# Shaping a nanobody against a YlxM family protein

The starting design is a nanobody of 125 residues, set against a mostly helical target: a YlxM family DNA-binding protein from Pumilibacter, or possibly one domain of it.

Target sequence: MKDYTYLALMDIYGDALTEKQRDMLADYYERDYSLSEIADNFGVSRQAVHSAVKQSEESLSEFESKFKIRFFVSEIAKRLQDIKRDCNGCADAAKKVAELEEFIRSVYGTVR

Starting nanobody: QVQLVESGGGSVQAGGSLRLSCAASGNTYSILLMGWFRQGPGKEREGVASIMRLDGPTYYTDSVKGRFTISQDNAKNTIYLQMNSLKPEDTAMYFCAGLVLSLGEGGPLSLQWYWGRGTQVTVSS

Computed backbone of the complex, before any changes:
Amino acid sequence: MKDYTYLALMDIYGDALTEKQRDMLADYYERDYSLSEIADNFGVSRQAVHSAVKQSEESLSEFESKFKIRFFVSEIAKRLQDIKRDCNGCADAAKKVAELEEFIRSVYGTVR
Amino acid sequence: QVQLVESGGGSVQAGGSLRLSCAASGNTYSILLMGWFRQGPGKEREGVASIMRLDGPTYYTDSVKGRFTISQDNAKNTIYLQMNSLKPEDTAMYFCAGLVLSLGEGGPLSLQWYWGRGTQVTVSS
């Protein structure tokens, strides 16, 4: 069974993968090909495709476990929506900006 | 718009050391992550080391752990790669890359990788 949560990680970290990894993952997740179909396209065994897909998934997961950029961007998006919704005056916007700055600091340390 | 400029490449003998630098300019406050990637002769580009901006966590590929150290000087918007105990298999074009967060006009957040032009590292036996 495919874990389609990797699509989001591919959107973020895909350029950090090799071209071959990206092409194979795109076949697997974006085009929704079976391992056998991918094996035929790449001229390799089904087991080799399974191993390569698993290794690529582990790389994406390791990037997210270390850097949490998917989580960070999701949290920024939520807070920007809050700012847009609550922007009836300067004081409300300033408070939401301060909350966003504190969140960035809590994840990435002091902003210089 | 972000520009990345690498320097510090060159030729060394096996066992030697080099220090690469990558200076960022433009909207540098938007850079979330910077790193070093490399492409050897006849090989695909691979990640080497990455660092989250503002003294965040680091990542290293297994083949360089213990030999390479990524660091940053945020006042200069520069990252470094200290490469020690160099081996012939480290020979490659080394690229600096940065993952930049941007707000689209009226649209959602987006992430985009920016790449430098590369600096050559050659390790002879």

Numbering runs sequentially along each chain, without an antibody scheme. Every structure and outcome here is a computer's prediction, and none is a laboratory measurement.

The binder's three loops, CDR1 to CDR3, rest on a largely hydrophobic surface. Its L33, S50, M52 and Y59 gather around target F67, while L32 meets target F72. In CDR3, L99 touches target I69, L109 lies along target V73, I76, A77 and L80, and W113 hydrogen-bonds to the backbone of target I12. Framework residues meet the target between D15 and K20.

Changes are always to the binder. Each design is built from and compared with the best so far, called the reference.

## Design 1

Problem: What follows from Y to F at position 29 in CDR1 and L to Y at position 99 in CDR3?

Solution: The design ranks far lower. Binder Y29 only grazes target R112 and L99 sits against target I69, but after the changes no reliable pose emerges. A bulky, hydroxyl-bearing ring may fit poorly beside I69, though neither change is tested alone.

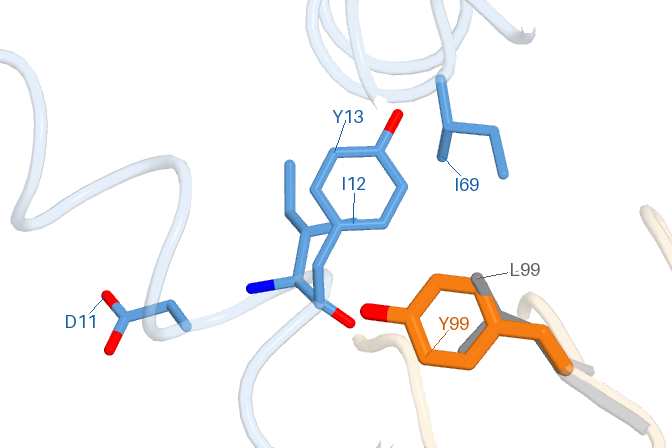
L to Y at position 99 near target I12, Y13 and I69, with the old side chain gray, the new one orange and target residues blue. In every panel, a dashed line is a polar contact in that particular model; the discussion ignores those that don't recur across predictions.

## Design 2

Problem: Does Y to S at position 29 matter?

Solution: The ranking is about the same. Serine gives up tyrosine's faint touch on target R112, so the ring appears to contribute little. The starting design remains the reference.

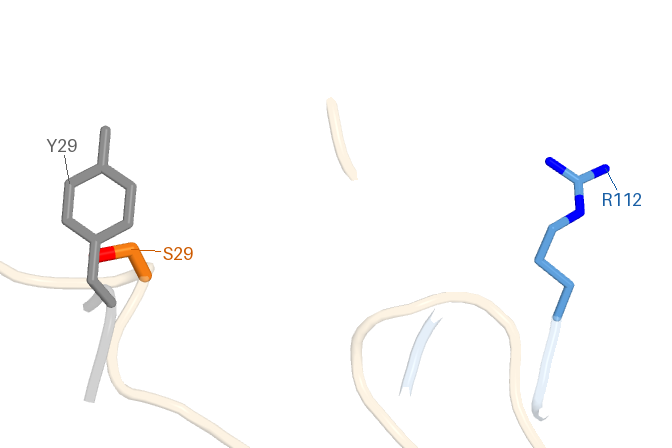
Y to S at position 29, with target R112.

## Design 3

Problem: How does the binder take L to I at position 32 and L to R at 33 in CDR1, with R to N at 53 and P to L at 57 in CDR2?

Solution: The predicted loss is large. Binder L32 covers target F72 and L33 covers target F67 and I69, while R53 and P57 make only glancing contact. The new design cannot be placed with confidence. Burying arginine's charge among hydrophobic residues is a plausible cause, but any of the changes could contribute.

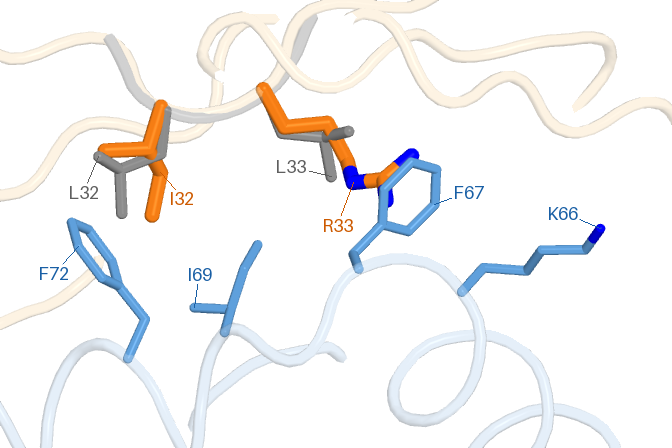
L to R at position 33 and L to I at 32, near target F67, I69 and F72.

## Design 4

Problem: What do S to M at position 50 and Y to H at 59 do in CDR2?

Solution: This design is predicted to bind more tightly and becomes the reference. Serine touches only target F67, whereas the longer, nonpolar methionine also reaches target A16 and F63. Histidine keeps target E62 and F67 and adds F63 and K66. The pose shifts, bringing binder P57 onto target F67 and binder S30 and L101 onto target Y108, although binder E44 loses its hydrogen bond to target T18. Fuller coverage of the two phenylalanines probably helps.

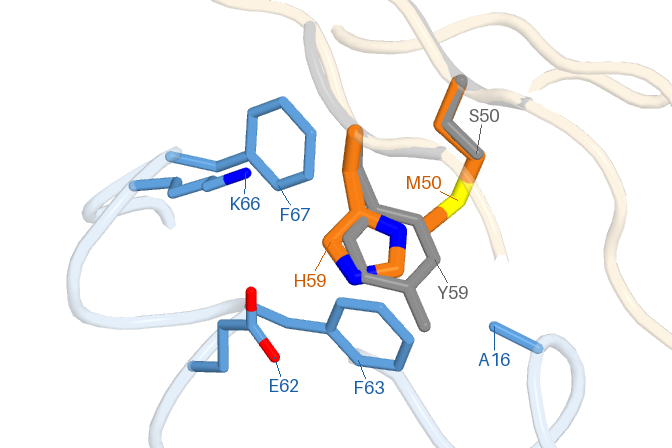
Y to H at position 59 and S to M at 50, with target A16, E62, F63, K66 and F67.

## Design 5

Problem: What if we combine Y to S at position 29, H back to Y at 59 and L to F at 101 in CDR3?

Solution: Predicted binding hardly moves. In a shifted pose, position 29 releases target V107 and position 101 trades target Y108 for I76. Tyrosine at 59 meets the same target residues as histidine, hinting that methionine matters more in design 4, without proving it.

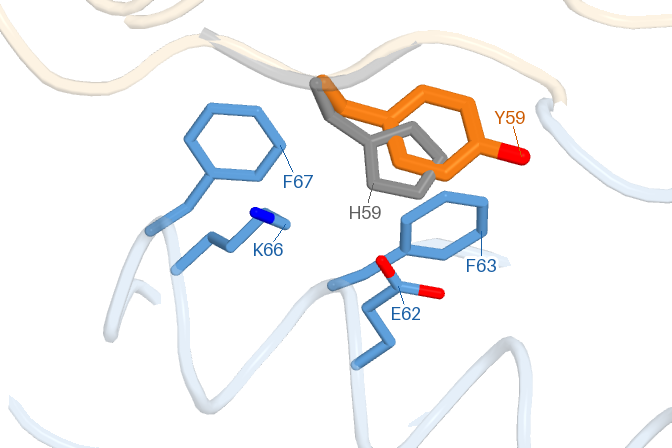
H to Y at position 59, with target E62, F63, K66 and F67.

## Design 6

Problem: What is the effect of L to V at position 111 in CDR3?

Solution: It brings a predicted gain, and valine is carried forward. Leucine touches target I12, I69 and V73, while valine keeps only I12. The contacts do not explain the gain, though a shorter side chain may ease crowding.

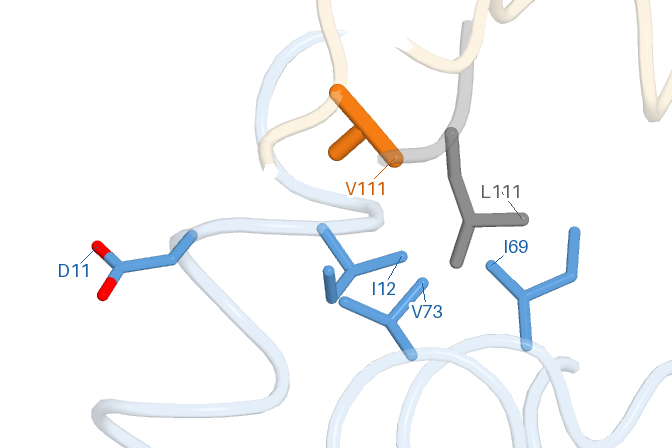
L to V at position 111, with target I12, I69 and V73.

## Design 7

Problem: How does E to G at position 105 in CDR3 fare?

Solution: It ranks level with the reference, which stays. Neither residue holds a steady target contact, so the charge seems dispensable. Elsewhere, binder L32 gains target F72, while binder L33 and L103 lose target I69 and E101, respectively.

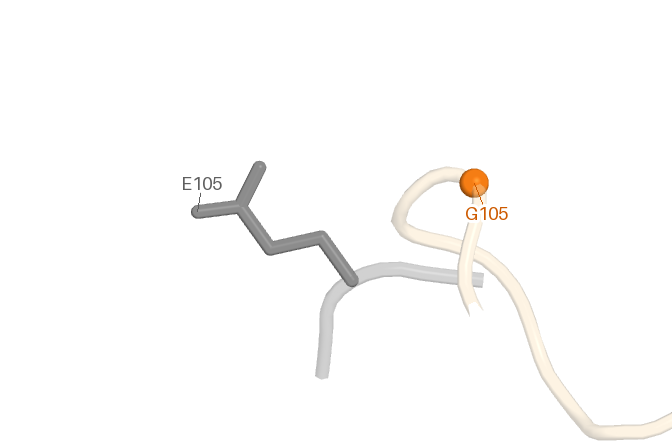
E to G at position 105, with no target residue close enough to draw.

## Design 8

Problem: Where do L to F at position 99, L to I at 101, L to V at 103 and L to S at 109 take CDR3?

Solution: The design is predicted to bind far worse. In the reference, binder L99 meets target I69, L101 brushes target F72 and V73, L103 meets target E101, and L109 covers target V73 and I76. No trustworthy pose survives the changes. Serine at 109 removes hydrophobic bulk, and position 99 again carries a ring, so both are suspects.

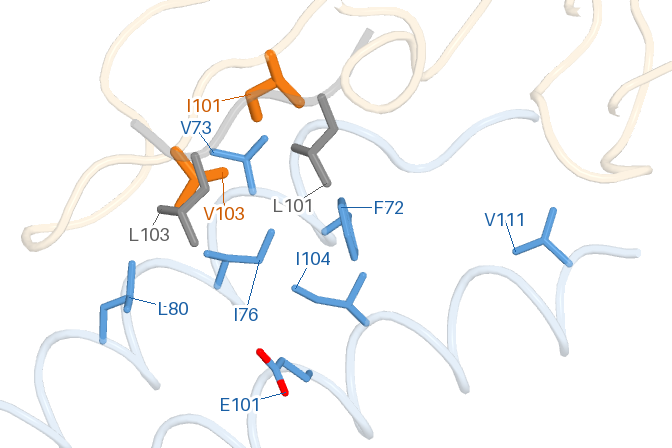
L to V at position 103 and L to I at 101, near target F72, V73, I76 and E101.

## Design 9

Problem: What comes of Y to V at position 29, L to W at 101, L to E at 103 and G to W at 106?

Solution: The design is predicted to bind more weakly. As the pose shifts, binder V29 finds target R105, W101 settles on target I76 and I104, and W106 skims target K84. Position 103 loses its contact with target E101, perhaps because two glutamates repel. Added contacts evidently do not guarantee a higher rank.

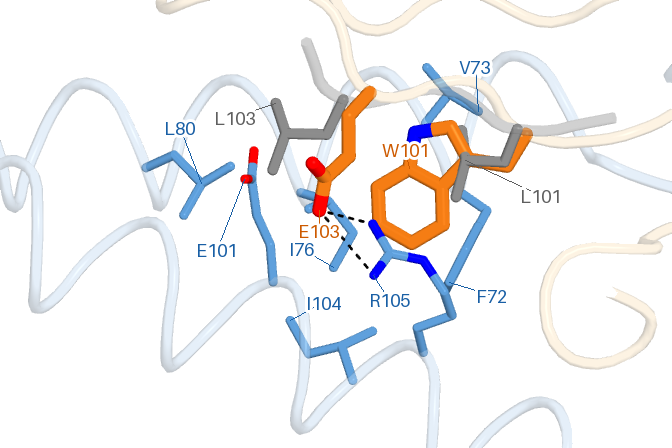
L to E at position 103 and L to W at 101, with target I76, E101 and I104.

## Design 10

Problem: What does G to L at position 107 in CDR3 do?

Solution: Predicted binding is essentially unchanged. Glycine has no steady partner, while leucine reaches target K84 in a shifted pose. That contact seems insufficient by itself, and the change is not kept.

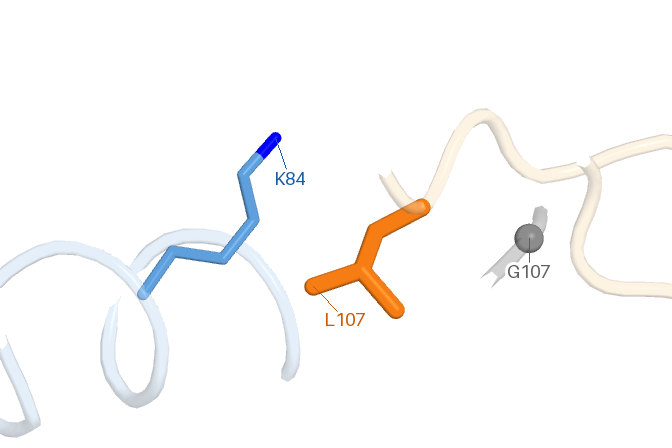
G to L at position 107, with target K84.

## Design 11

Problem: How do L to M at position 33, P to M at 57 and L to I at 101 play out?

Solution: They bring a large predicted loss. Binder M33 still meets target F67 and I69, M57 adds target K66 to F67, and I101 remains marginal. Binder H59, however, loses target E62 and K66. Replacing rigid proline may unsettle CDR2, but the contacts do not explain so steep a fall.

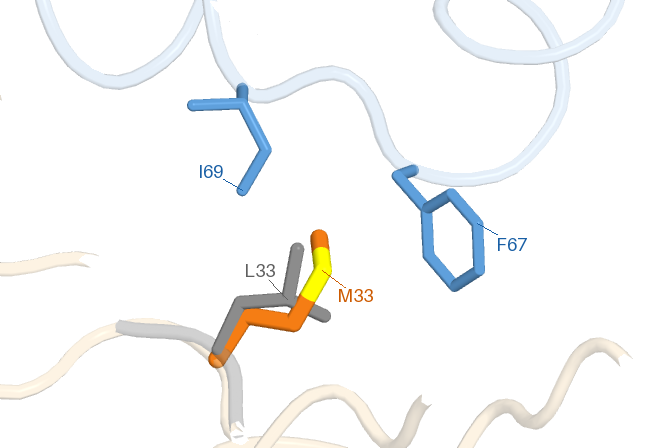
L to M at position 33, with target F67 and I69.

## Design 12

Problem: Does L to M at position 103 make a difference?

Solution: The two rank about equally, so leucine stays. The contact moves from target E101 to I104, suggesting that either nonpolar side chain can serve.

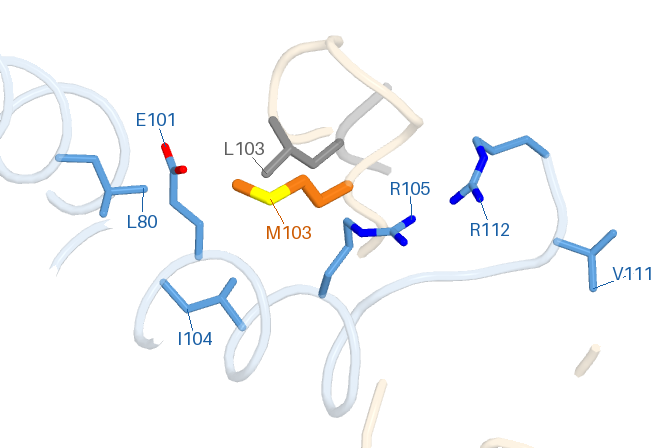
L to M at position 103, with target L80, E101 and I104.

## Design 13

Problem: What about Y to W at position 29?

Solution: There is no clear predicted gain or loss. Tryptophan, like tyrosine, merely brushes target Y108, so its larger ring finds little to cover.

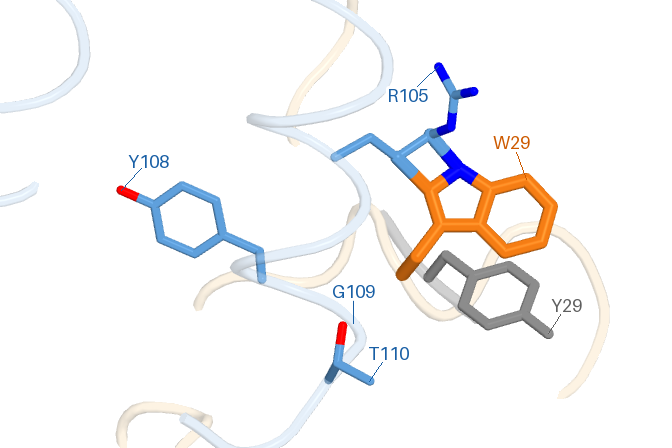
Y to W at position 29, near target Y108.

## Design 14

Problem: And Y to E at position 29?

Solution: The ranking holds steady. Glutamate drops the light touch on target Y108, and binder W115 picks up target D15. With small, large and charged residues all tolerated, position 29 looks peripheral.

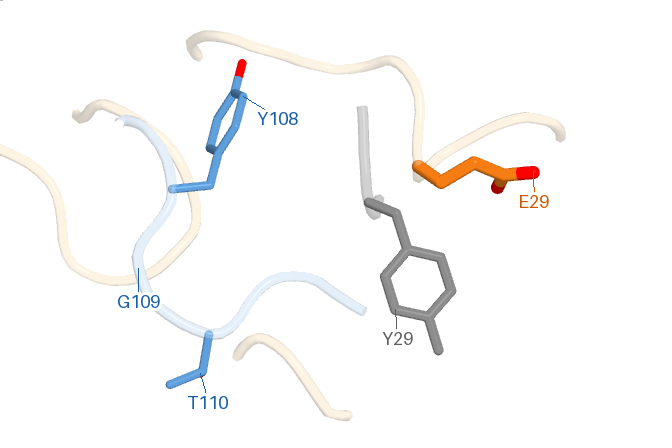
Y to E at position 29, with target Y108, G109 and T110.

## Design 15

Problem: What happens with Y to H at position 29, S to T at 30, L to F at 33 and M to Q at 50?

Solution: This design ranks much lower. Positions 29 and 30 lose their faint contacts. Binder F33 keeps target I69 but swaps target F67 for Y13. Binder Q50 still meets target F63 and F67, now presenting a polar amide to their rings. Poorer packing around F67 is a likely cause, though no single change is isolated.

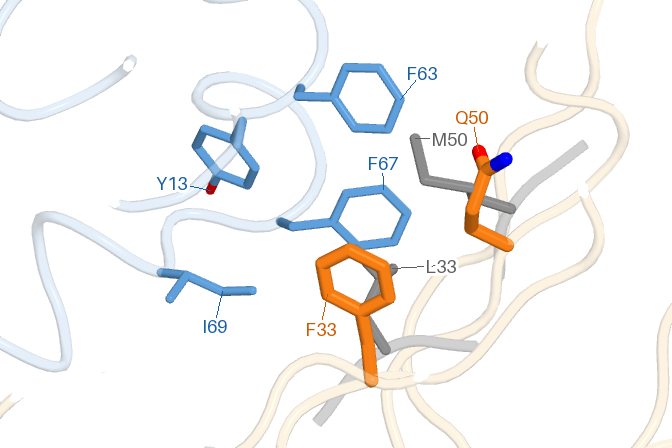
L to F at position 33 and M to Q at 50, with target Y13, F63, F67 and I69.

## Design 16

Problem: What results from M to L at position 52, L to I at 54 and D to G at 55 in CDR2, plus G to L at 107?

Solution: The combination is predicted to bind better and becomes the reference. Position 52 keeps target F67 but releases I69, and positions 54 and 55 have no steady contact before or after. Binder L107 now reaches target L80, K84 and E101. Since that change alone is neutral in design 10, the CDR2 changes probably contribute, on their own or by helping it seat.

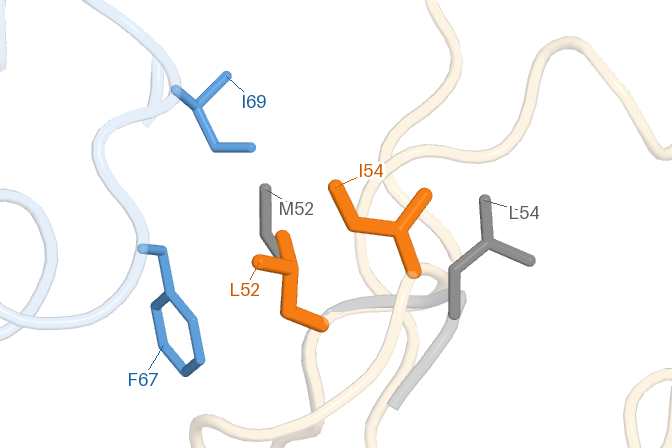
M to L at position 52 and L to I at 54, with target F67 and I69.

## Design 17

Problem: How does CDR3 respond to L to I at position 103, P to S at 108 and S to T at 110?

Solution: The design ranks higher, and all three changes are kept. The pose shifts, and position 103 moves from target I104 and R105 onto L80, V97 and L100, a nonpolar cluster well suited to isoleucine. Binder L107 gains target I83, I54 gains target V107, and L32 gains target Y108. Positions 108 and 110 have no steady contacts, old or new, but may influence the loop's shape.

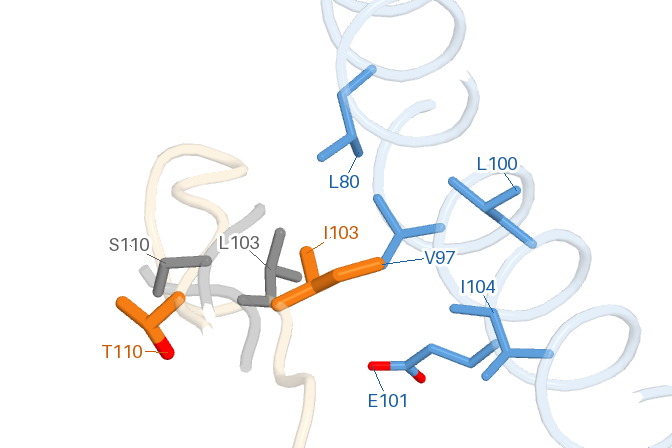
L to I at position 103 and S to T at 110, with target L80, V97 and L100.

## Design 18

Problem: What do we get from Y to S at position 29 with three reversals: I to L at 54, L to G at 107 and V to L at 111?

Solution: The result is a predicted loss, so the reference stands. Position 29 loses a faint touch, and position 54 keeps target Y108 but releases target V107. Glycine at 107 gives up packing against target I83, K84 and V97. Leucine at 111 adds target I69, while binder L33 and L52 lose it. Both lost packing and renewed crowding could contribute.

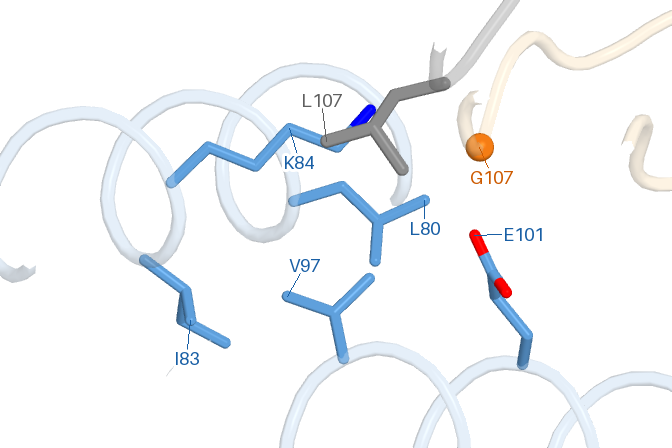
L to G at position 107, with target L80, I83, K84 and V97.

## What this target wants

Design 17 is the best overall, ranking far above the start with a confidently predicted interface.

Final nanobody: QVQLVESGGGSVQAGGSLRLSCAASGNTYSILLMGWFRQGPGKEREGVAMILRIGGPTHYTDSVKGRFTISQDNAKNTIYLQMNSLKPEDTAMYFCAGLVLSIGEGLSLTVQWYWGRGTQVTVSS

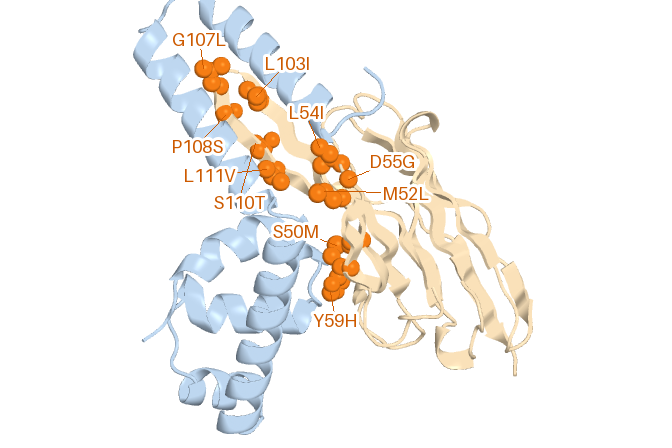
The final complex, with the target pale blue, the binder pale orange and side chains that differ from the start as orange spheres.

The predictions favor nonpolar side chains around target F63, F67 and I69: binder L33, M50, L52, P57 and L99, flanked by histidine or tyrosine at 59. Binder L32 and I54 extend this cover to target Y108.

In CDR3 they favor aliphatic residues, with I103, L107 and L109 spread over the target surface formed by I76, L80, I83, V97 and L100. Compact valine at 111, against target I12, is the only change that brings a predicted gain alone. Binder E44, T58, G106 and W113 supply hydrogen bonds around these patches, while positions 29 and 105 appear tolerant.

The predictions discourage rings at 99, replacing L33 or P57, and polar residues at 50, 103 or 109. Each warning comes from combined changes, so it marks a risk without establishing a cause.